Shaping a minibinder for the cation-independent mannose-6-phosphate receptor

The binder covers a patch of beta strands and bordering loops on an MRH domain of the human cation-independent mannose-6-phosphate receptor. The strands present both hydrophobic and polar side chains, and the loops carry several charges. The binder, 92 residues long, meets this surface with its second and third helices.

Target sequence: DDCQVTNPSTGHLFDLSSLSGRAGFTAAYSEKGLVYMSICGENENCPPGVGACFGQTRISVGKANKRLRYVDQVLQLVYKDGSPCPSKSGLSYKSVISFVCRPEARPTNRPMLISLDKQTCTLFFSWHTPLACEQ

Starting binder sequence: GKKELPKEIKKILFKFFSSSDKGDEKILDAVTEIVSLIKQYFTLTRNRLILLISEIHWSIVLAVEEIENNGMSAEKATEIVLSEIKRLLGLN

Folding the sequences together gives this model.
Amino acid sequence: DDCQVTNPSTGHLFDLSSLSGRAGFTAAYSEKGLVYMSICGENENCPPGVGACFGQTRISVGKANKRLRYVDQVLQLVYKDGSPCPSKSGLSYKSVISFVCRPEARPTNRPMLISLDKQTCTLFFSWHTPLACEQ
Amino acid sequence: GKKELPKEIKKILFKFFSSSDKGDEKILDAVTEIVSLIKQYFTLTRNRLILLISEIHWSIVLAVEEIENNGMSAEKATEIVLSEIKRLLGLN
Repeated sequence: DDCQVTNPSTGHLFDLSSLSGRAGFTAAYSEKGLVYMSICGENENCPPGVGACFGQTRISVGKANKRLRYVDQVLQLVYKDGSPCPSKSGLSYKSVISFVCRPEARPTNRPMLISLDKQTCTLFFSWHTPLACEQ
Repeated sequence: GKKELPKEIKKILFKFFSSSDKGDEKILDAVTEIVSLIKQYFTLTRNRLILLISEIHWSIVLAVEEIENNGMSAEKATEIVLSEIKRLLGLN
């Protein structure tokens, strides 16, 4: 696990290691809230071992890992085993970060929260980046 | 039915693009409402649904930037995003 994965159909190597770092990024949670997030590693603003957390409370939305996956034609990083989920007993928060090919520069070069599923306590983020392109 | 889906999506988009508050939380609300409608007519794997949500969200973000920075009308923004959603769903 090294923040890399090969598309088995094409042989293309996806490598997101250039996005890694403890300083990480922010994603808007609401008009007044943020999620701190690092790619393929823990974030310095979150508790130890945590890859993403709510900014105000520092509640974990998933433990960091470097296990980049290419599954069902989607490039993803999944941070599991976050803090207990208040809306669903027995579940913990997790985050699914999807990377979408966009070859051109964009004004928003950071992950964005696109969905929150309260039934599974999963936050879904997407990040449009040329690093997700095969060319 | 499926033929009414674009009309319903258009209503959501126009209401959103015409509103004064187009911030991140409102974008998320609009995407959620649109996706809820789409799920009534389409069965998608989780990963295909994630990609769909991601592309719809991105299209709306870009259209908001066009309104704010370049004076695009709410009507034009609605038509652009609706056209992209139709393309993603194979309705055109």

All structures and binding changes here come from computer prediction, not laboratory measurement. Each candidate is made from the best design so far and compared with it. Residues belong to the binder unless marked as the target's.

1. What does p.Ile50His do in helix 3, where Ile50 rests against target Phe124? Predicted binding is far weaker, and the starting design stays. The candidate cannot be placed reliably on the target, so its contacts are unknown. A polar histidine probably suits the phenyl ring less well than a hydrophobic isoleucine.

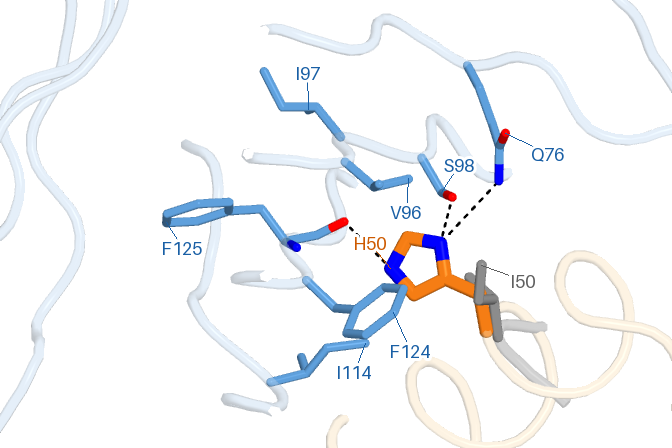
The edit p.Ile50His, with the old side chain gray, the new one orange and target residues, including Val96, Ile114 and Phe124, blue. Only one of the repeated predictions is pictured each time, with dashes for its possible hydrogen bonds; the description keeps to bonds found in a majority of the models.

2. Arg46, also in helix 3, only grazes target Asp117 and Phe124, so how does p.Arg46Tyr fare? It outperforms the start in silico and becomes the best design so far. Tyr46 settles against target Phe124. The benefit may come from this packing or from removing the arginine's charge.

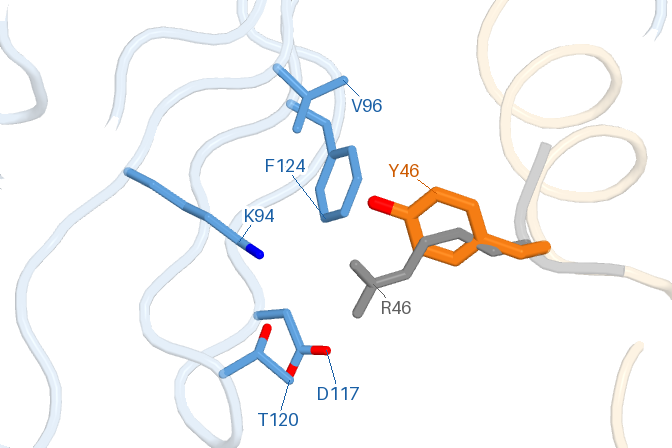
The edit p.Arg46Tyr near target Lys94, Asp117 and Phe124.

3. Glu55 forms a salt bridge with target Arg102 and a hydrogen bond with target His128, while Trp58 lies against both. What follows from p.Glu55Met + p.Trp58Thr in helix 3? Computed binding goes down sharply, and neither edit is kept. No dependable model of the complex emerges. Losing the charge pair, the broad aromatic face or both could be responsible.

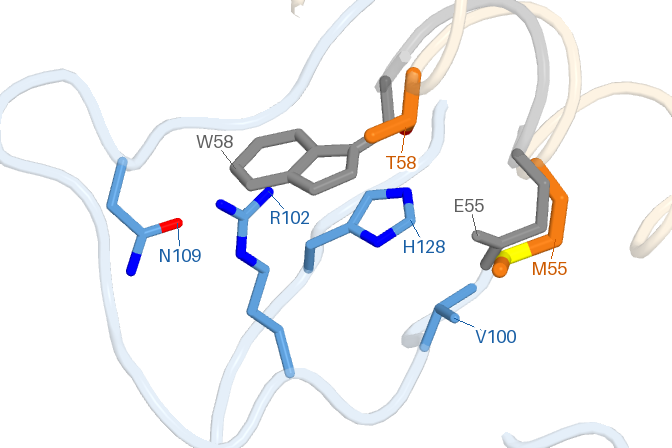
The edits p.Glu55Met + p.Trp58Thr with target Val100, Arg102 and His128.

4. Leu28 in helix 2 contacts target Leu113 and Ile114, and Glu65 in helix 3 pairs with target Arg106. How does p.Leu28Phe + p.Glu65Tyr compare? The predicted effect is negative, so the pair is dropped. Phe28 keeps the leucine's partners and adds target Ser115, while Tyr65 meets target Pro107. The lost salt bridge may matter, as may Trp58 parting from target Arg102.

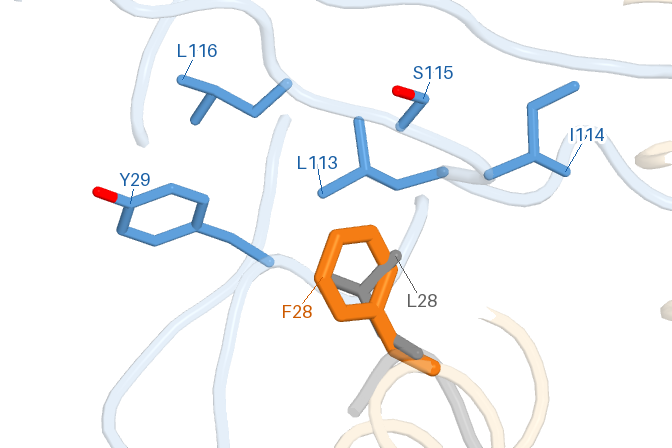
The edit p.Leu28Phe beside target Leu113, Ile114 and Ser115.

5. With Tyr46 against target Phe124 and Trp58 against target Arg102 and His128, what comes of p.Tyr46Glu + p.Trp58Tyr? Predicted binding is much stronger, and both edits carry forward. Glu46 makes a salt bridge with target Lys94, and Tyr58 retains the tryptophan's partners while adding target Ala105. The binder also shifts, so that Thr32 hydrogen-bonds to the backbone of target Leu116 and Lys39 pairs with target Asp117. This new seating may explain the gain, which cannot be assigned to either edit alone.

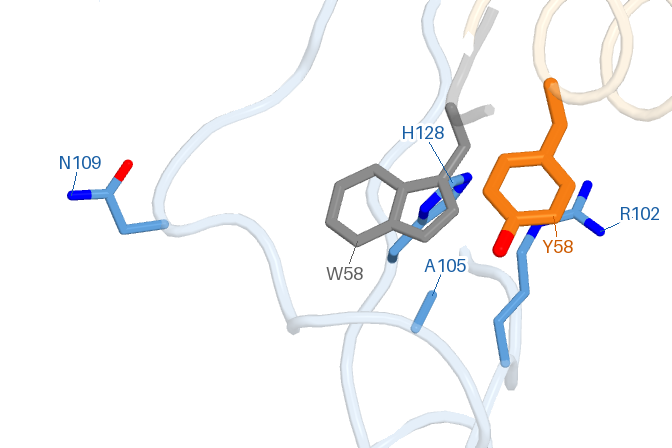
The edit p.Trp58Tyr with target Arg102, Ala105 and His128.

6. Glu25 in helix 2 touches target Ser30 and Glu31, hydrogen-bonding to the latter's backbone. Asn47 in helix 3 touches target Val71 and hydrogen-bonds to target Asp72 and Gln76. What does p.Glu25Ala + p.Asn47Gly do? It probably underperforms in silico and is set aside. Ala25 retains only target Ser30, and Gly47 hardly reaches the target. Any cost could reflect the missing hydrogen bonds or glycine's tendency to loosen a helix.

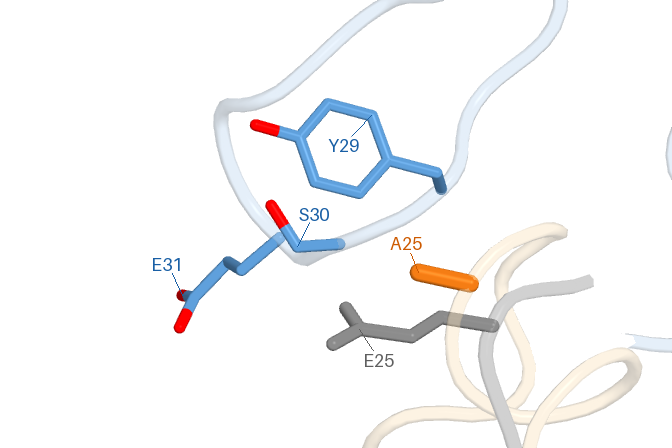
The edit p.Glu25Ala beside target Tyr29, Ser30 and Glu31.

7. Asp21 sits in a loop with no lasting target contact, so what is the effect of p.Asp21Asn? Computed binding goes up, making this the best design so far. Asn21 merely brushes target Glu31, and Leu51 gains contact with target Val74. Removing a negative charge near that glutamate plausibly eases repulsion.

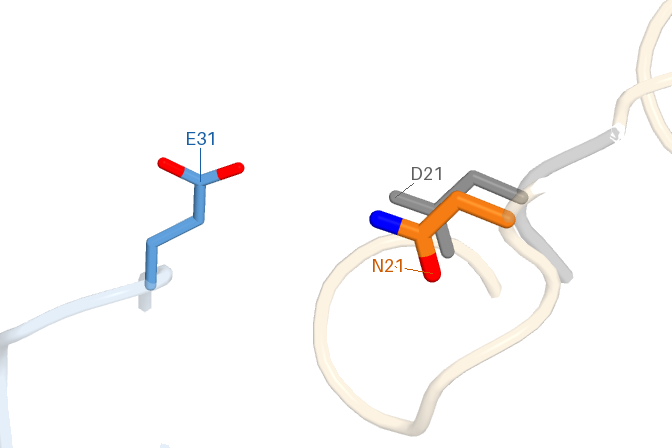
The edit p.Asp21Asn near target Glu31.

8. Leu28 now nestles among target Tyr29, Leu113, Ile114 and Ser115, while Asn47 touches target Val71 and Val74 and hydrogen-bonds to target Asp72 and Gln76. How does p.Leu28His + p.Asn47Met fare? It is predicted to diminish binding greatly and is discarded. His28 hydrogen-bonds to the backbone of target Tyr29 and Leu113, and Met47 packs without hydrogen bonds. The binder shifts, breaking the Thr32 hydrogen bond and the Lys39 and Glu46 salt bridges. The new bonds apparently cannot repay these losses.

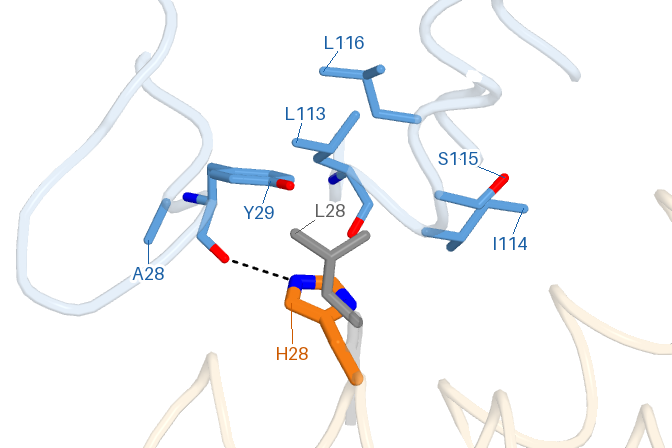
The edit p.Leu28His among target Tyr29, Leu113 and Ile114.

9. With Leu28 in that same niche and Tyr58 against target Arg102, Ala105 and His128, what does p.Leu28Thr + p.Tyr58Gln bring? The predicted effect is strongly negative, and both edits are dropped. The binder's placement becomes uncertain. Smaller, more polar side chains presumably give up packing on both helices, though each edit's share is unknown.

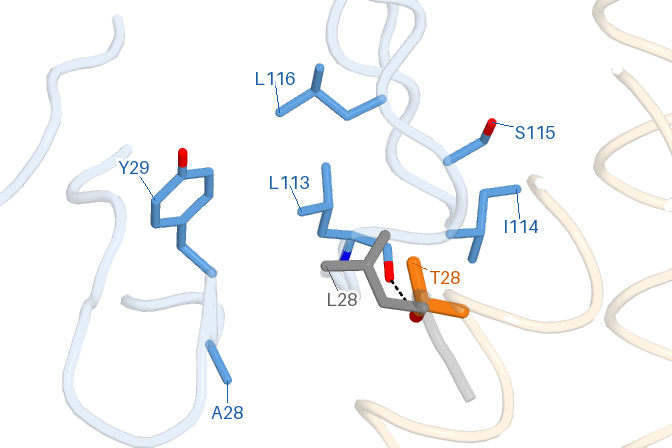
The edit p.Leu28Thr with target Tyr29, Leu113, Ile114 and Ser115.

10. What happens with p.Thr32Asn in helix 2, where Thr32 hydrogen-bonds to the backbone of target Leu116? Predicted binding is far weaker, so threonine stays. Asn32 finds no stable partner, and the Lys39 and Glu46 salt bridges disappear. Asparagine can also form hydrogen bonds, which suggests that threonine's particular reach and shape matter here.

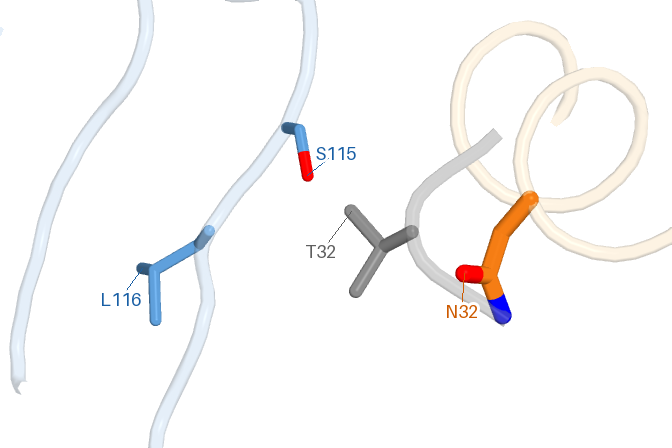
The edit p.Thr32Asn beside target Ser115 and Leu116.

11. Val35 in helix 2 skims target Ser115, and Ile85 in helix 4 has no consistent target contact. What results from p.Val35Ile + p.Ile85Thr? Computed binding goes down, and the pair is not kept. Neither new residue engages the target steadily, so direct contacts do not explain this. The effect may be indirect, since Glu46 loses target Lys94 and Asn47 loses its bond to target Gln76.

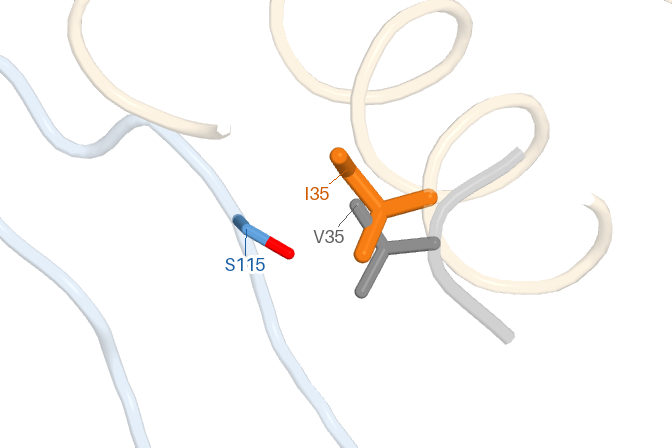
The edit p.Val35Ile near target Ser115.

12. In helix 3, Glu46 pairs with target Lys94 and Ser54 hydrogen-bonds to target Arg102. How does p.Glu46Tyr + p.Ser54Ile compare? It is predicted to boost binding and becomes the best design so far. Tyr46 only grazes target Gln76, Val78 and Val96, whereas Ile54 presses against target Val100 and Ile114. Covering these hydrophobic residues may outweigh the lost polar links, although the edits are not tested separately.

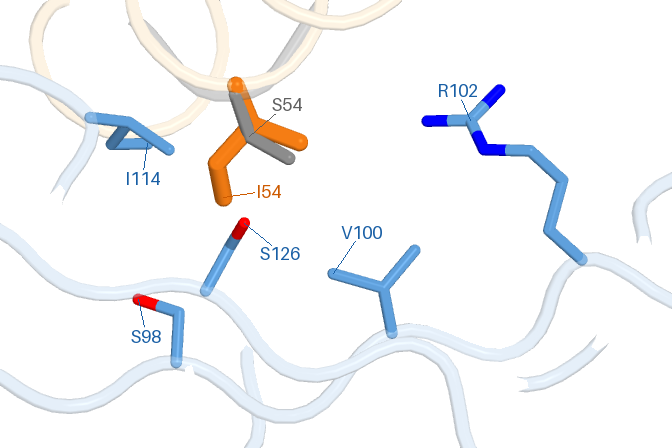
The edit p.Ser54Ile with target Val100, Arg102 and Ile114.

13. Val61 in helix 3 now has no steady partner on the target, so what does p.Val61Phe do? Predicted binding is about the same, and valine stays. Phe61 reaches target Met112 while Asp24 loses contact with it, so one contact may simply replace another.

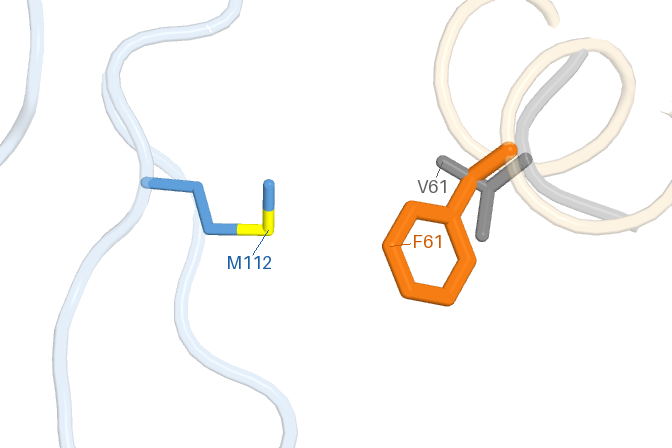
The edit p.Val61Phe beside target Met112.

14. What about p.Ile53Met in helix 3, where Ile53 lies against target Ile114, Ser115 and Phe124? The predicted effect is roughly neutral, and the edit is not adopted. Met53 touches the same residues, suggesting that either hydrophobic side chain can fill this space.

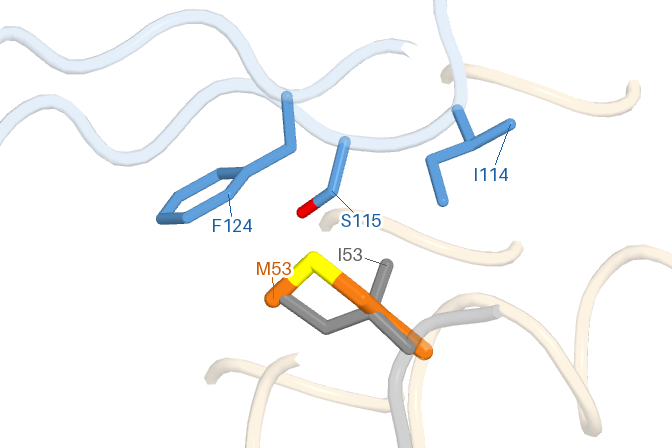
The edit p.Ile53Met with target Ile114, Ser115 and Phe124.

15. Leu28 still contacts target Tyr29, Leu113, Ile114 and Ser115, so how does p.Leu28Ala fare? It underperforms in silico, and leucine is retained. The binder's Ala28 reaches only target Ile114. A methyl group seems too small for this niche, and the lone edit points to a contribution from leucine itself.

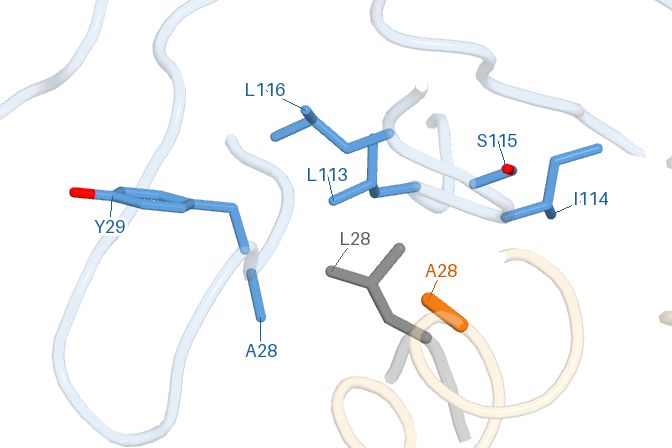
The edit p.Leu28Ala among target Tyr29, Leu113, Ile114 and Ser115.

16. Asp24 in helix 2 pairs with target Arg110 and touches target Met112, while Ile53 meets target Ile114, Ser115 and Phe124. What follows from p.Asp24Phe + p.Ile53Leu? Predicted binding is weaker, and neither edit is kept. Phe24 lies instead against target Ala28, Tyr29, Ser30 and Leu113, and Leu53 loses target Ile114. The Thr32 hydrogen bond and Lys39 salt bridge also vanish, perhaps costing more than the ring adds.

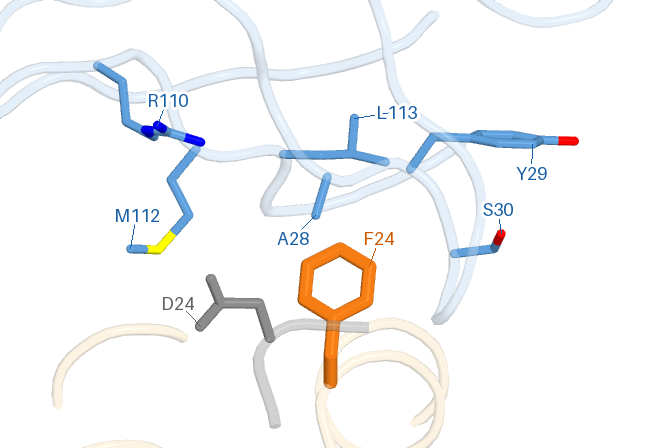
The edit p.Asp24Phe near target Tyr29, Arg110, Met112 and Leu113.

17. Tyr46 makes only glancing contact with target Gln76, Val78 and Val96, so what does p.Tyr46Ile do? Computed binding holds about level, and tyrosine stays. Ile46 just brushes target Phe124, suggesting that an aromatic ring is not essential here.

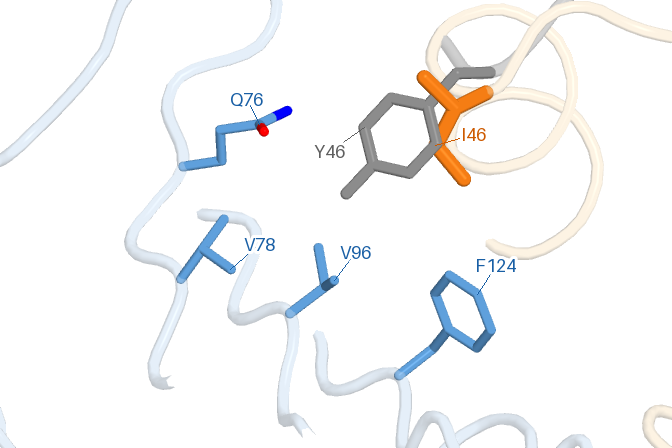
The edit p.Tyr46Ile with target Gln76, Val78, Val96 and Phe124.

The best design overall is candidate 12, which differs from the start by p.Asp21Asn + p.Arg46Tyr + p.Ser54Ile + p.Trp58Tyr. Its predicted binding is far stronger than the starting design's, and its interface is modelled with confidence.

Final binder sequence: GKKELPKEIKKILFKFFSSSNKGDEKILDAVTEIVSLIKQYFTLTYNRLILLIIEIHYSIVLAVEEIENNGMSAEKATEIVLSEIKRLLGLN

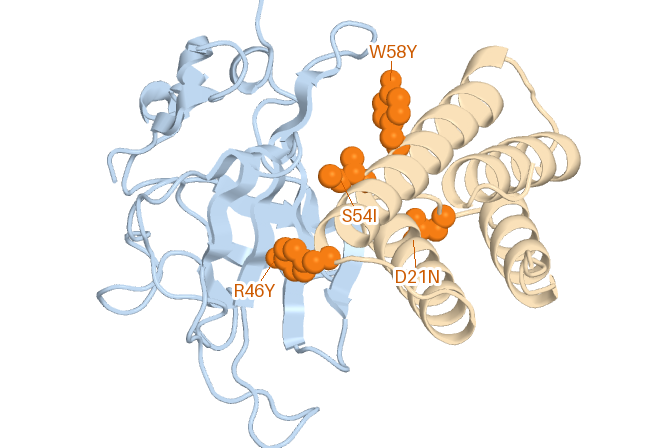
The whole final complex, with the target pale blue, the binder pale orange and side chains that differ from the start shown as orange spheres.

Against this target, the predictions favor a hydrophobic center: Leu28, Ile50, Ile53 and Ile54 covering target Val100, Leu113, Ile114 and Phe124. Single edits support leucine over alanine at binder position 28 and isoleucine over histidine at 50, while 53 also accepts methionine. Beside target Arg102 and His128, they favor an acidic Glu55 and an aromatic Tyr58, though that evidence, like the case for Ile54, comes from paired edits.

Around this center, the favored design has well-placed polar groups: Thr32 at the backbone of target Leu116, Lys39 opposite target Asp117 and, less certainly, Asn47 beside target Asp72. Neutral Asn21 is preferred to aspartate near target Glu31. Binder position 46 does better in silico with tyrosine than arginine and accepts isoleucine, while extra bulk at 61 brings no clear gain.

The predictions argue against putting small or polar side chains in the hydrophobic center, stripping the acid and aromatic ring from 55 and 58 together, and disturbing the Thr32 hydrogen bond and Lys39 salt bridge, whose joint loss repeatedly accompanies weaker computed binding.